The target, a fumarylacetoacetase-like C-terminal domain-containing protein from Moraxellaceae: MSIRFKDEVVERVNNVYCIGRNYSEHIKELGNKAEDTPVVFLKTNTSIATDNKISLPNSNFSNDIHHEVELVIYINKDVDNISETEASSCIGGYAIGLDFTARDLQSSLKAKGLPWTLSKSFKNAGWVSSFTHGKVEKVTTIELYINDELKQVGSSEQMIFPITYLISYLSQIYGLRKGDLIFTGTPAGVGKVTQGDLLKLVLNKTMNYNIEIV

The starting design, a 92-residue helical minibinder: GLEGMTFEELIAEARKVLAEARKVLEEAGAEDIDDLYDIPEDDPDAGDLREIGFYANVLAVALIRQDPDDRPLYRKAIRESKKYIEAYRARR

The site on the target spans strand residues T141, E143 and L150 to S155, helical residues R103, E157 and Q158, and loops carrying R21 to H26, P187 to V190 and K205. The structures are computed, and each edit's effect is inferred from a model of the interface, not measured. Every step edits the reference, meaning the best binder so far, and is compared with it.

Step 1. What do A56N and R65Y, both in helix 3, do?

Prediction: Their effect is negative. N56 only grazes target E25. Y65 lies against target V139 and T141 but cannot keep arginine's salt bridge to E143, and binder D67 and D70 lose theirs to target K205. The lost charge pairs may outweigh new contacts made by helix 2.

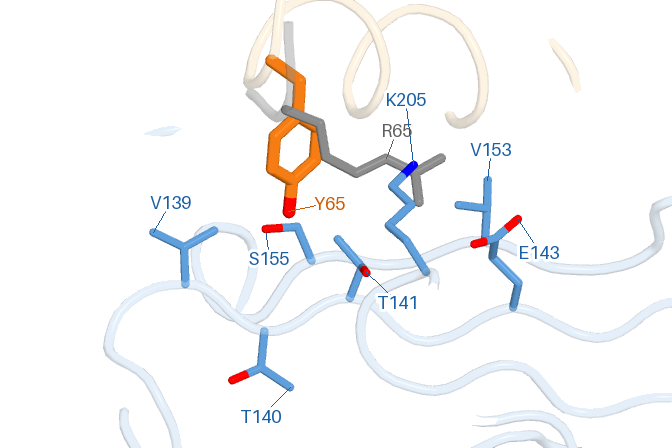
R65Y near target T141, E143 and K205, with the old side chain gray, the new one orange and the target blue. The close-ups each come from a single predicted structure, whose polar contacts are dashed; the description keeps to bonds found in a majority of the models.

Step 2. How does the binder fare with L18I in helix 1 and I64L in helix 3?

Prediction: Binding is essentially unchanged, so the reference stays. Neither residue at 18 has a lasting target contact, while L64 keeps target E157 and lets go of S155. Binder D67 and D70 again lose target K205, suggesting those bridges are not decisive alone.

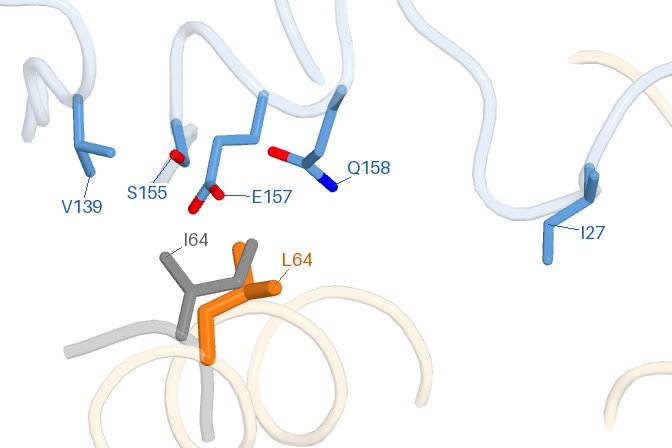
I64L beside target S155 and E157.

Step 3. What follows from I64K and R65L in helix 3?

Prediction: Binding is reduced. K64 gains a salt bridge to target E157, but L65 retains only the contact with T141, giving up E143 and K205. The new charge pair apparently does not make up for the losses.

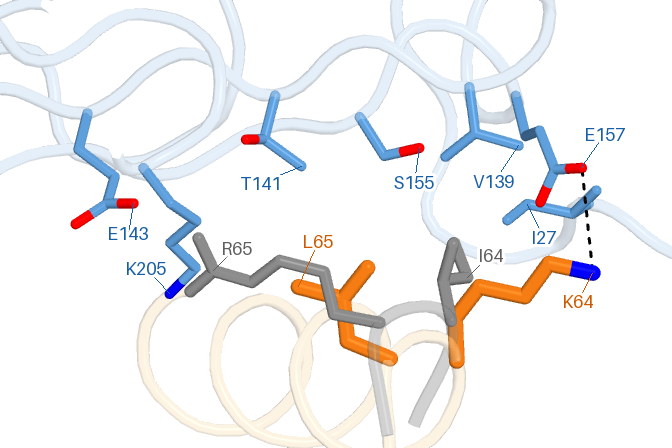
I64K and R65L near target T141, E143 and E157.

Step 4. What about D32E, in the loop before helix 2, with F54L in helix 3?

Prediction: The effect is negative. E32 reaches target R21 for a salt bridge. However, the F54 ring rested against target L150, K151 and G189, and the smaller leucine only skims that patch, a plausible cause of the decline.

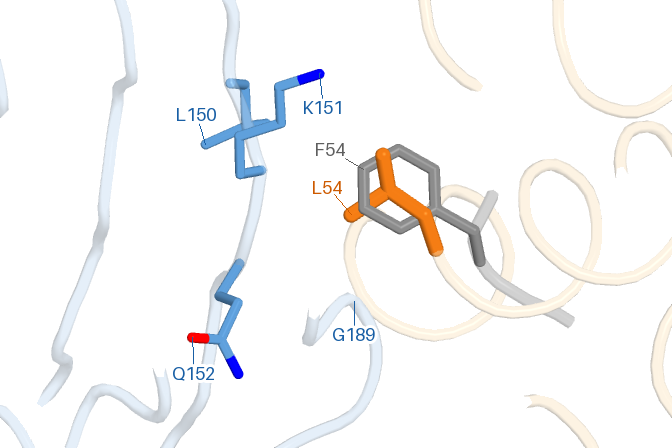
F54L beside target L150, K151 and G189.

Step 5. How do R65N in helix 3 and D70P in helix 4 affect binding?

Prediction: It is reduced. Short, neutral N65 loses the salt bridge to target E143 and merely brushes the nearby surface, while P70 cannot pair with target K205. Either edit could be responsible.

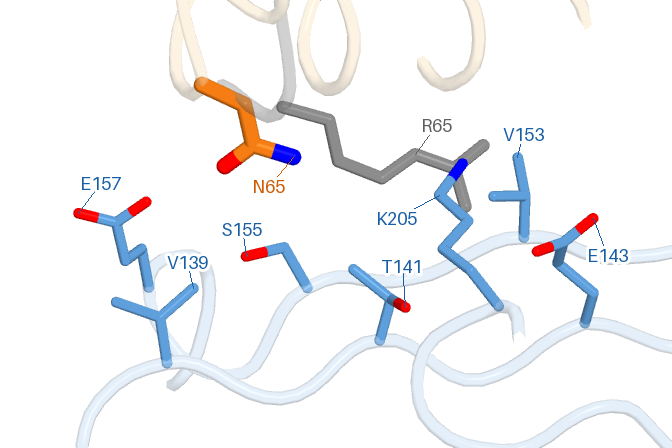
R65N near target T141, E143 and K205.

Step 6. What does D67P, in the loop after helix 3, do alone?

Prediction: Its effect is strongly negative. The salt bridge to target K205 disappears, and distant binder residues Y37 and F54 lose target G189. Since step 2 shed the same bridge without harm, proline's constrained backbone may be altering the loop and the way the binder sits.

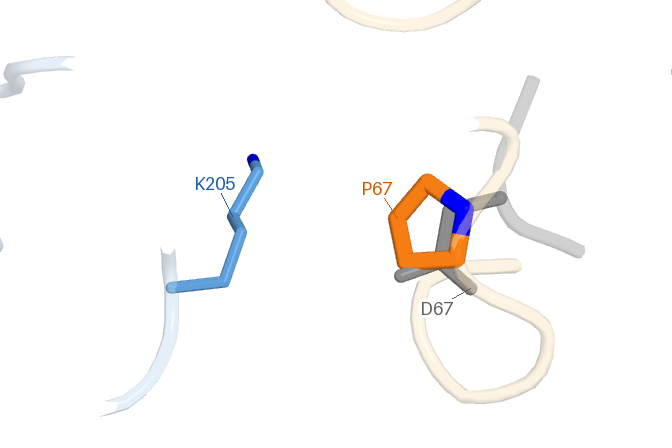
D67P beside target K205.

Step 7. What comes of F7L in helix 1 with the loop edit D32N?

Prediction: Binding is improved, and this becomes the reference. Position 7 has no regular target contact before or after, and position 32 trades a faint touch on target K33 for one on H26. The contacts do not explain the gain.

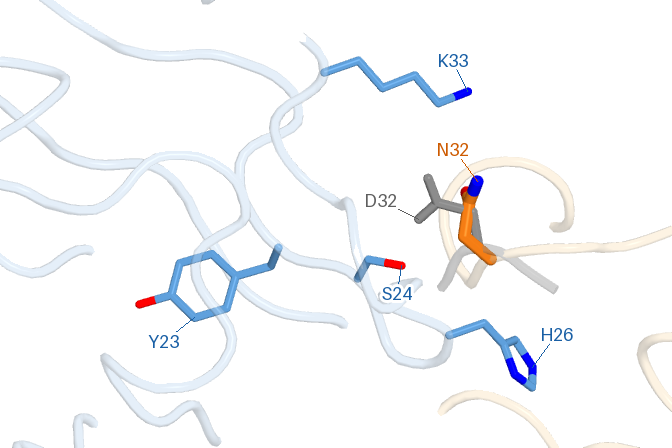
D32N near target H26 and K33.

Step 8. What happens with R22F in helix 1?

Prediction: Binding is sharply reduced. R22 lay against target H26, whereas the phenylalanine settles on I27 and L30, and binder D34 loses its salt bridge to target R21. A long, flexible, positive side chain may suit this polar loop, which includes E25, better than a ring does.

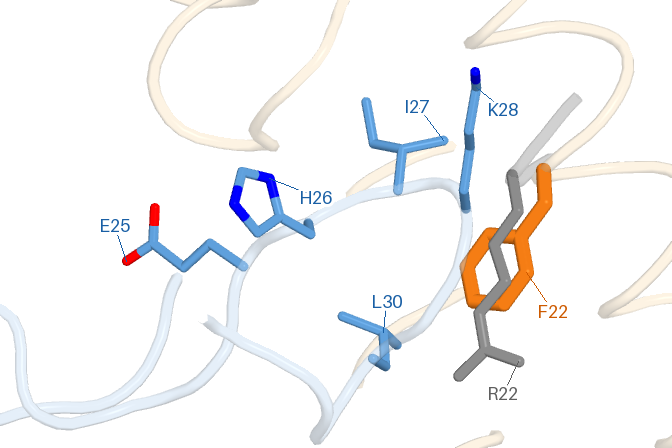
R22F near target H26, I27 and L30.

Step 9. How do L18F in helix 1, N32I in the loop and Y37F in helix 2 perform together?

Prediction: The effect is negative. F18 grazes target E25, I32 meets I27, and F37 shifts from light contact with G189 and V190 onto A188. Binder I33 loses target E25. The added hydrophobic contacts bring no net benefit, though no single edit can be blamed.

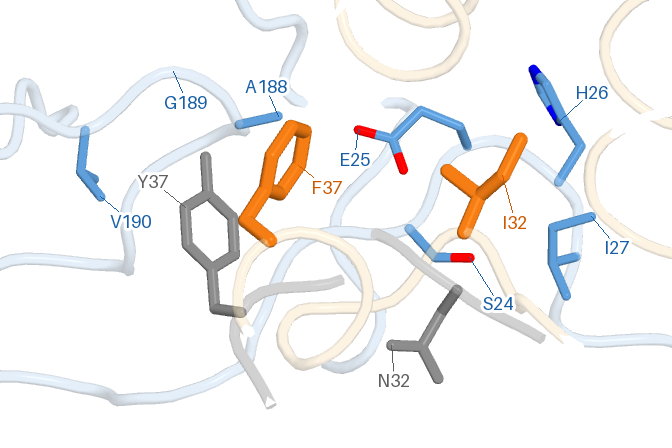
N32I and Y37F near target I27, A188 and V190.

Step 10. What is the effect of N57S in helix 3?

Prediction: It is positive, and the edit is carried forward. Serine keeps both of asparagine's hydrogen bonds, to the target's V153 backbone and to Q158, while releasing A188. Binder E31 and N32 gain hydrogen bonds to target S24 and R21. The smaller side chain may let the binder seat more closely against that loop.

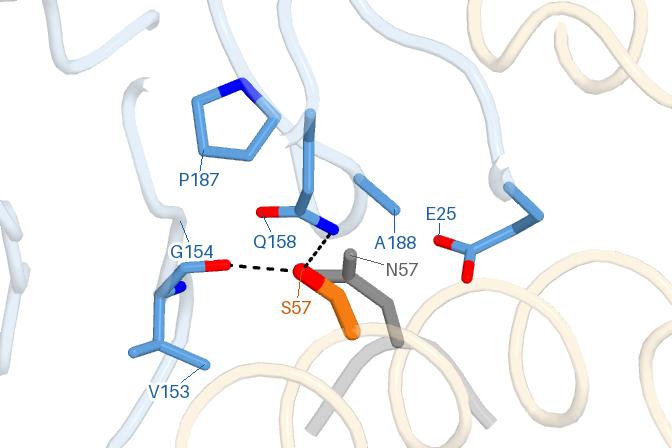
N57S near target V153, Q158 and A188.

Step 11. Where does Y37E in helix 2 lead?

Prediction: Binding is reduced. Tyrosine hydrogen-bonded to the backbone of target G189. Glutamate loses that bond, stays against V190 and forms a salt bridge with R103, but it also approaches target E68. Repulsion there may offset the new pair.

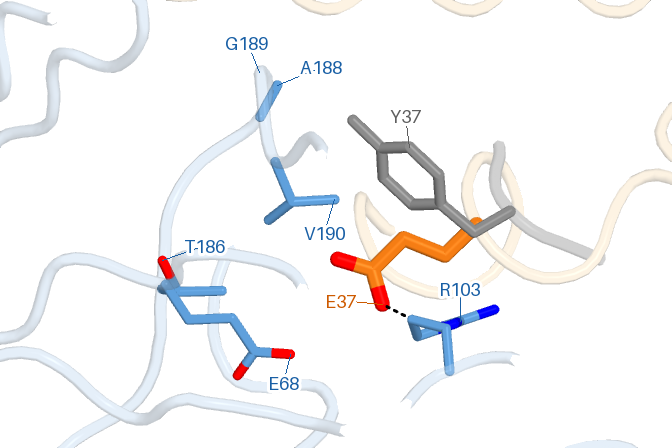
Y37E near target E68, R103 and V190.

Step 12. What do D34Q in helix 2 and G53I in helix 3 bring?

Prediction: A large negative effect. Q34 moves its hydrogen bond from the backbone of target R21 to that of T186, and I53 presses on A188, which glycine hardly reached. Binder residues 31 to 33 lose hydrogen bonds to target R21, Y23 and S24, so the added bulk may be prying the surfaces apart.

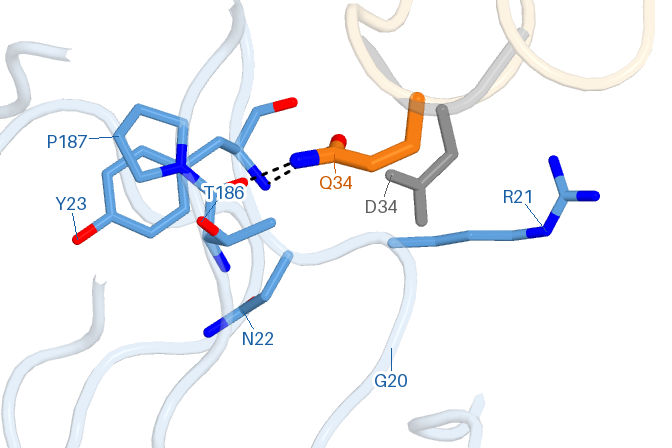
D34Q near target R21 and T186.

Step 13. What results from Y37F in helix 2 with S57V and R65L in helix 3?

Prediction: Binding is greatly reduced. The model cannot place this variant reliably, so its contacts are unknown. The edits remove polar groups that bonded to target G189, to V153 and Q158, and to T141 and E143, respectively, and their combined loss is a likely cause.

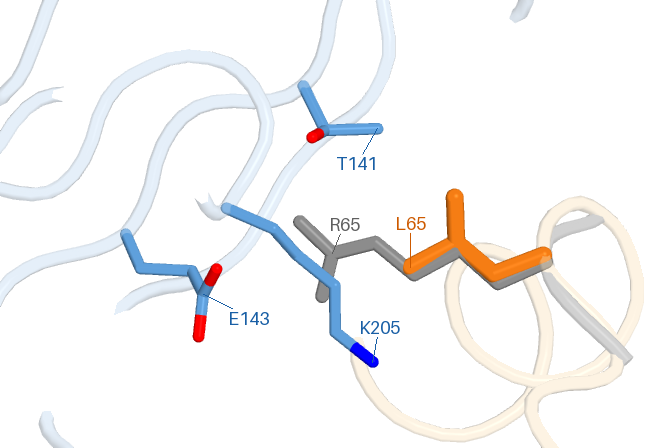
R65L, with the variant laid onto the reference's pose, near target T141, E143 and K205.

Step 14. How does the binder respond to R15E in helix 1, E31L in the loop and I33A in helix 2?

Prediction: The effect is positive, giving a new reference. L31 keeps the backbone hydrogen bonds to target S24 and E25 and adds side-chain contact with E25 and H26. A33 retains Y23 and A188 and also meets P187, while position 15 stays clear of the target. A snugger fit and one less acid near target E25 could both help, but the edits are not tested separately.

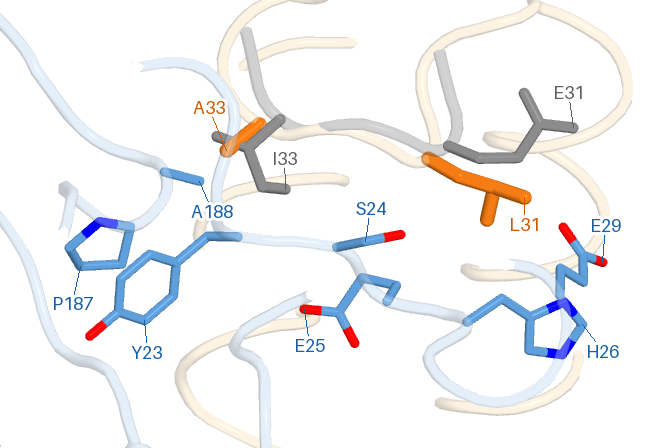
E31L and I33A near target Y23, E25, H26 and P187.

Step 15. What does V61I in helix 3 do?

Prediction: Binding is reduced. Isoleucine still covers target V153 to S155 but loses T141. Binder S57 also loses its bond to the V153 backbone, and binder I64 leaves target E157. One extra carbon seems enough to disturb the helix's fit against the strand.

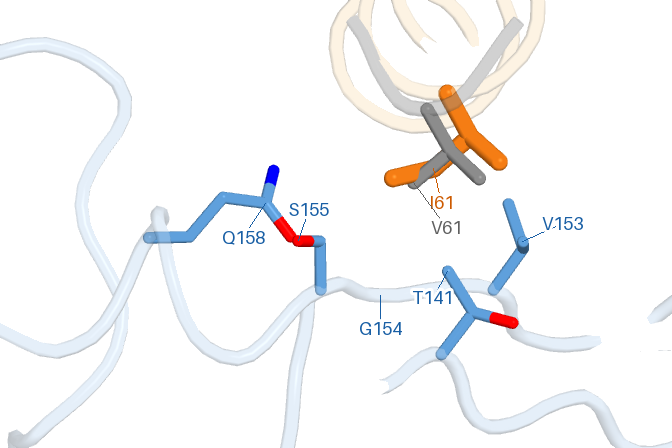
V61I beside target T141 and V153 to S155.

Step 16. What about L31F in the loop with D35E and L36E in helix 2?

Prediction: The effect is strongly negative. F31 loses the hydrogen bonds to target S24 and E25, E35 loses the salt bridge to R21, and binder A33 comes away from target Y23, P187 and A188. E36 gains a bridge to target R103, apparently too little to replace that network.

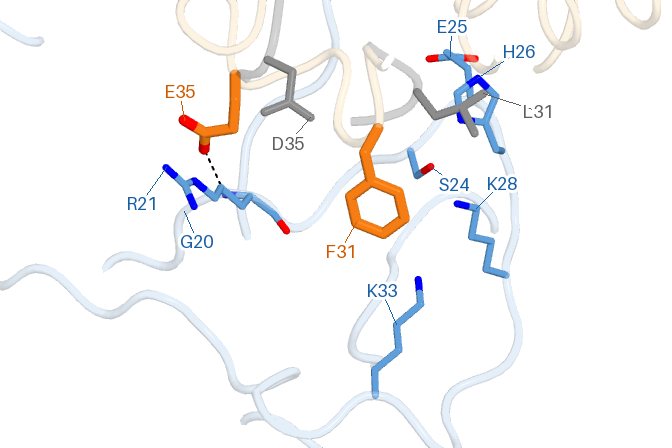
L31F and D35E near target R21, S24 and E25.

Step 17. How does D35E in helix 2 combine with the loop edit D67P?

Prediction: Binding is reduced. E35 keeps the salt bridge to target R21, but P67 loses K205, and binder L31 and N32 each drop a hydrogen bond to the target backbone. Given step 6, proline is the likelier cause, though D35E is never tried alone.

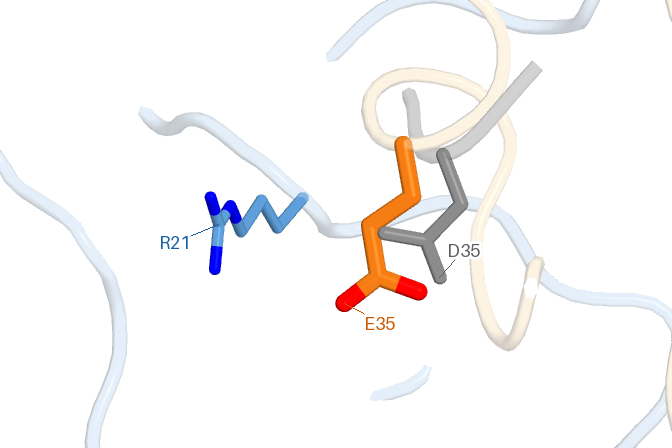
D35E beside target R21.

The best design comes from step 14. It carries F7L, R15E, E31L, D32N, I33A and N57S, has a confidently modelled interface, and is predicted to bind far better than the start.

Its sequence: GLEGMTLEELIAEAEKVLAEARKVLEEAGALNADDLYDIPEDDPDAGDLREIGFYASVLAVALIRQDPDDRPLYRKAIRESKKYIEAYRARR

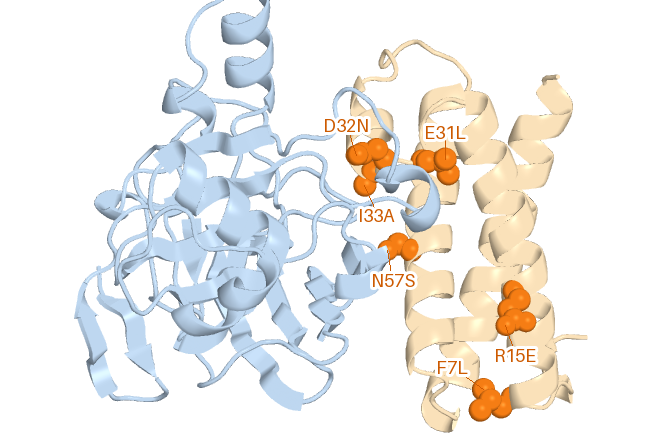
The final complex, with the target pale blue, the binder pale orange and side chains that differ from the start as orange spheres.

Along the target's strands, the predictions favor an aromatic F54 against L150 and K151, a small polar S57 bonding to V153 and Q158, and a compact V61 over V153 to S155. They also favor a long, positive R65 reaching target E143, as every variant replacing it fares worse, albeit alongside other edits. Position 64 appears to accept isoleucine or leucine.

At the target's loops, they favor binder residues 31 to 34 hydrogen-bonding along R21 to E25, with leucine at 31, asparagine at 32, alanine at 33 and aspartate at 34. Binder D35 pairs with target R21, R22 with target E25, and Y37 bonds to the backbone of target G189 and V190.

The predictions argue against proline at binder position 67, phenylalanine at 22, glutamate at 37 and isoleucine at 61, and less directly against extra bulk at 31 or 53. Overall, they favor a close fit that preserves hydrogen bonds to the target's backbone over new salt bridges gained at its expense.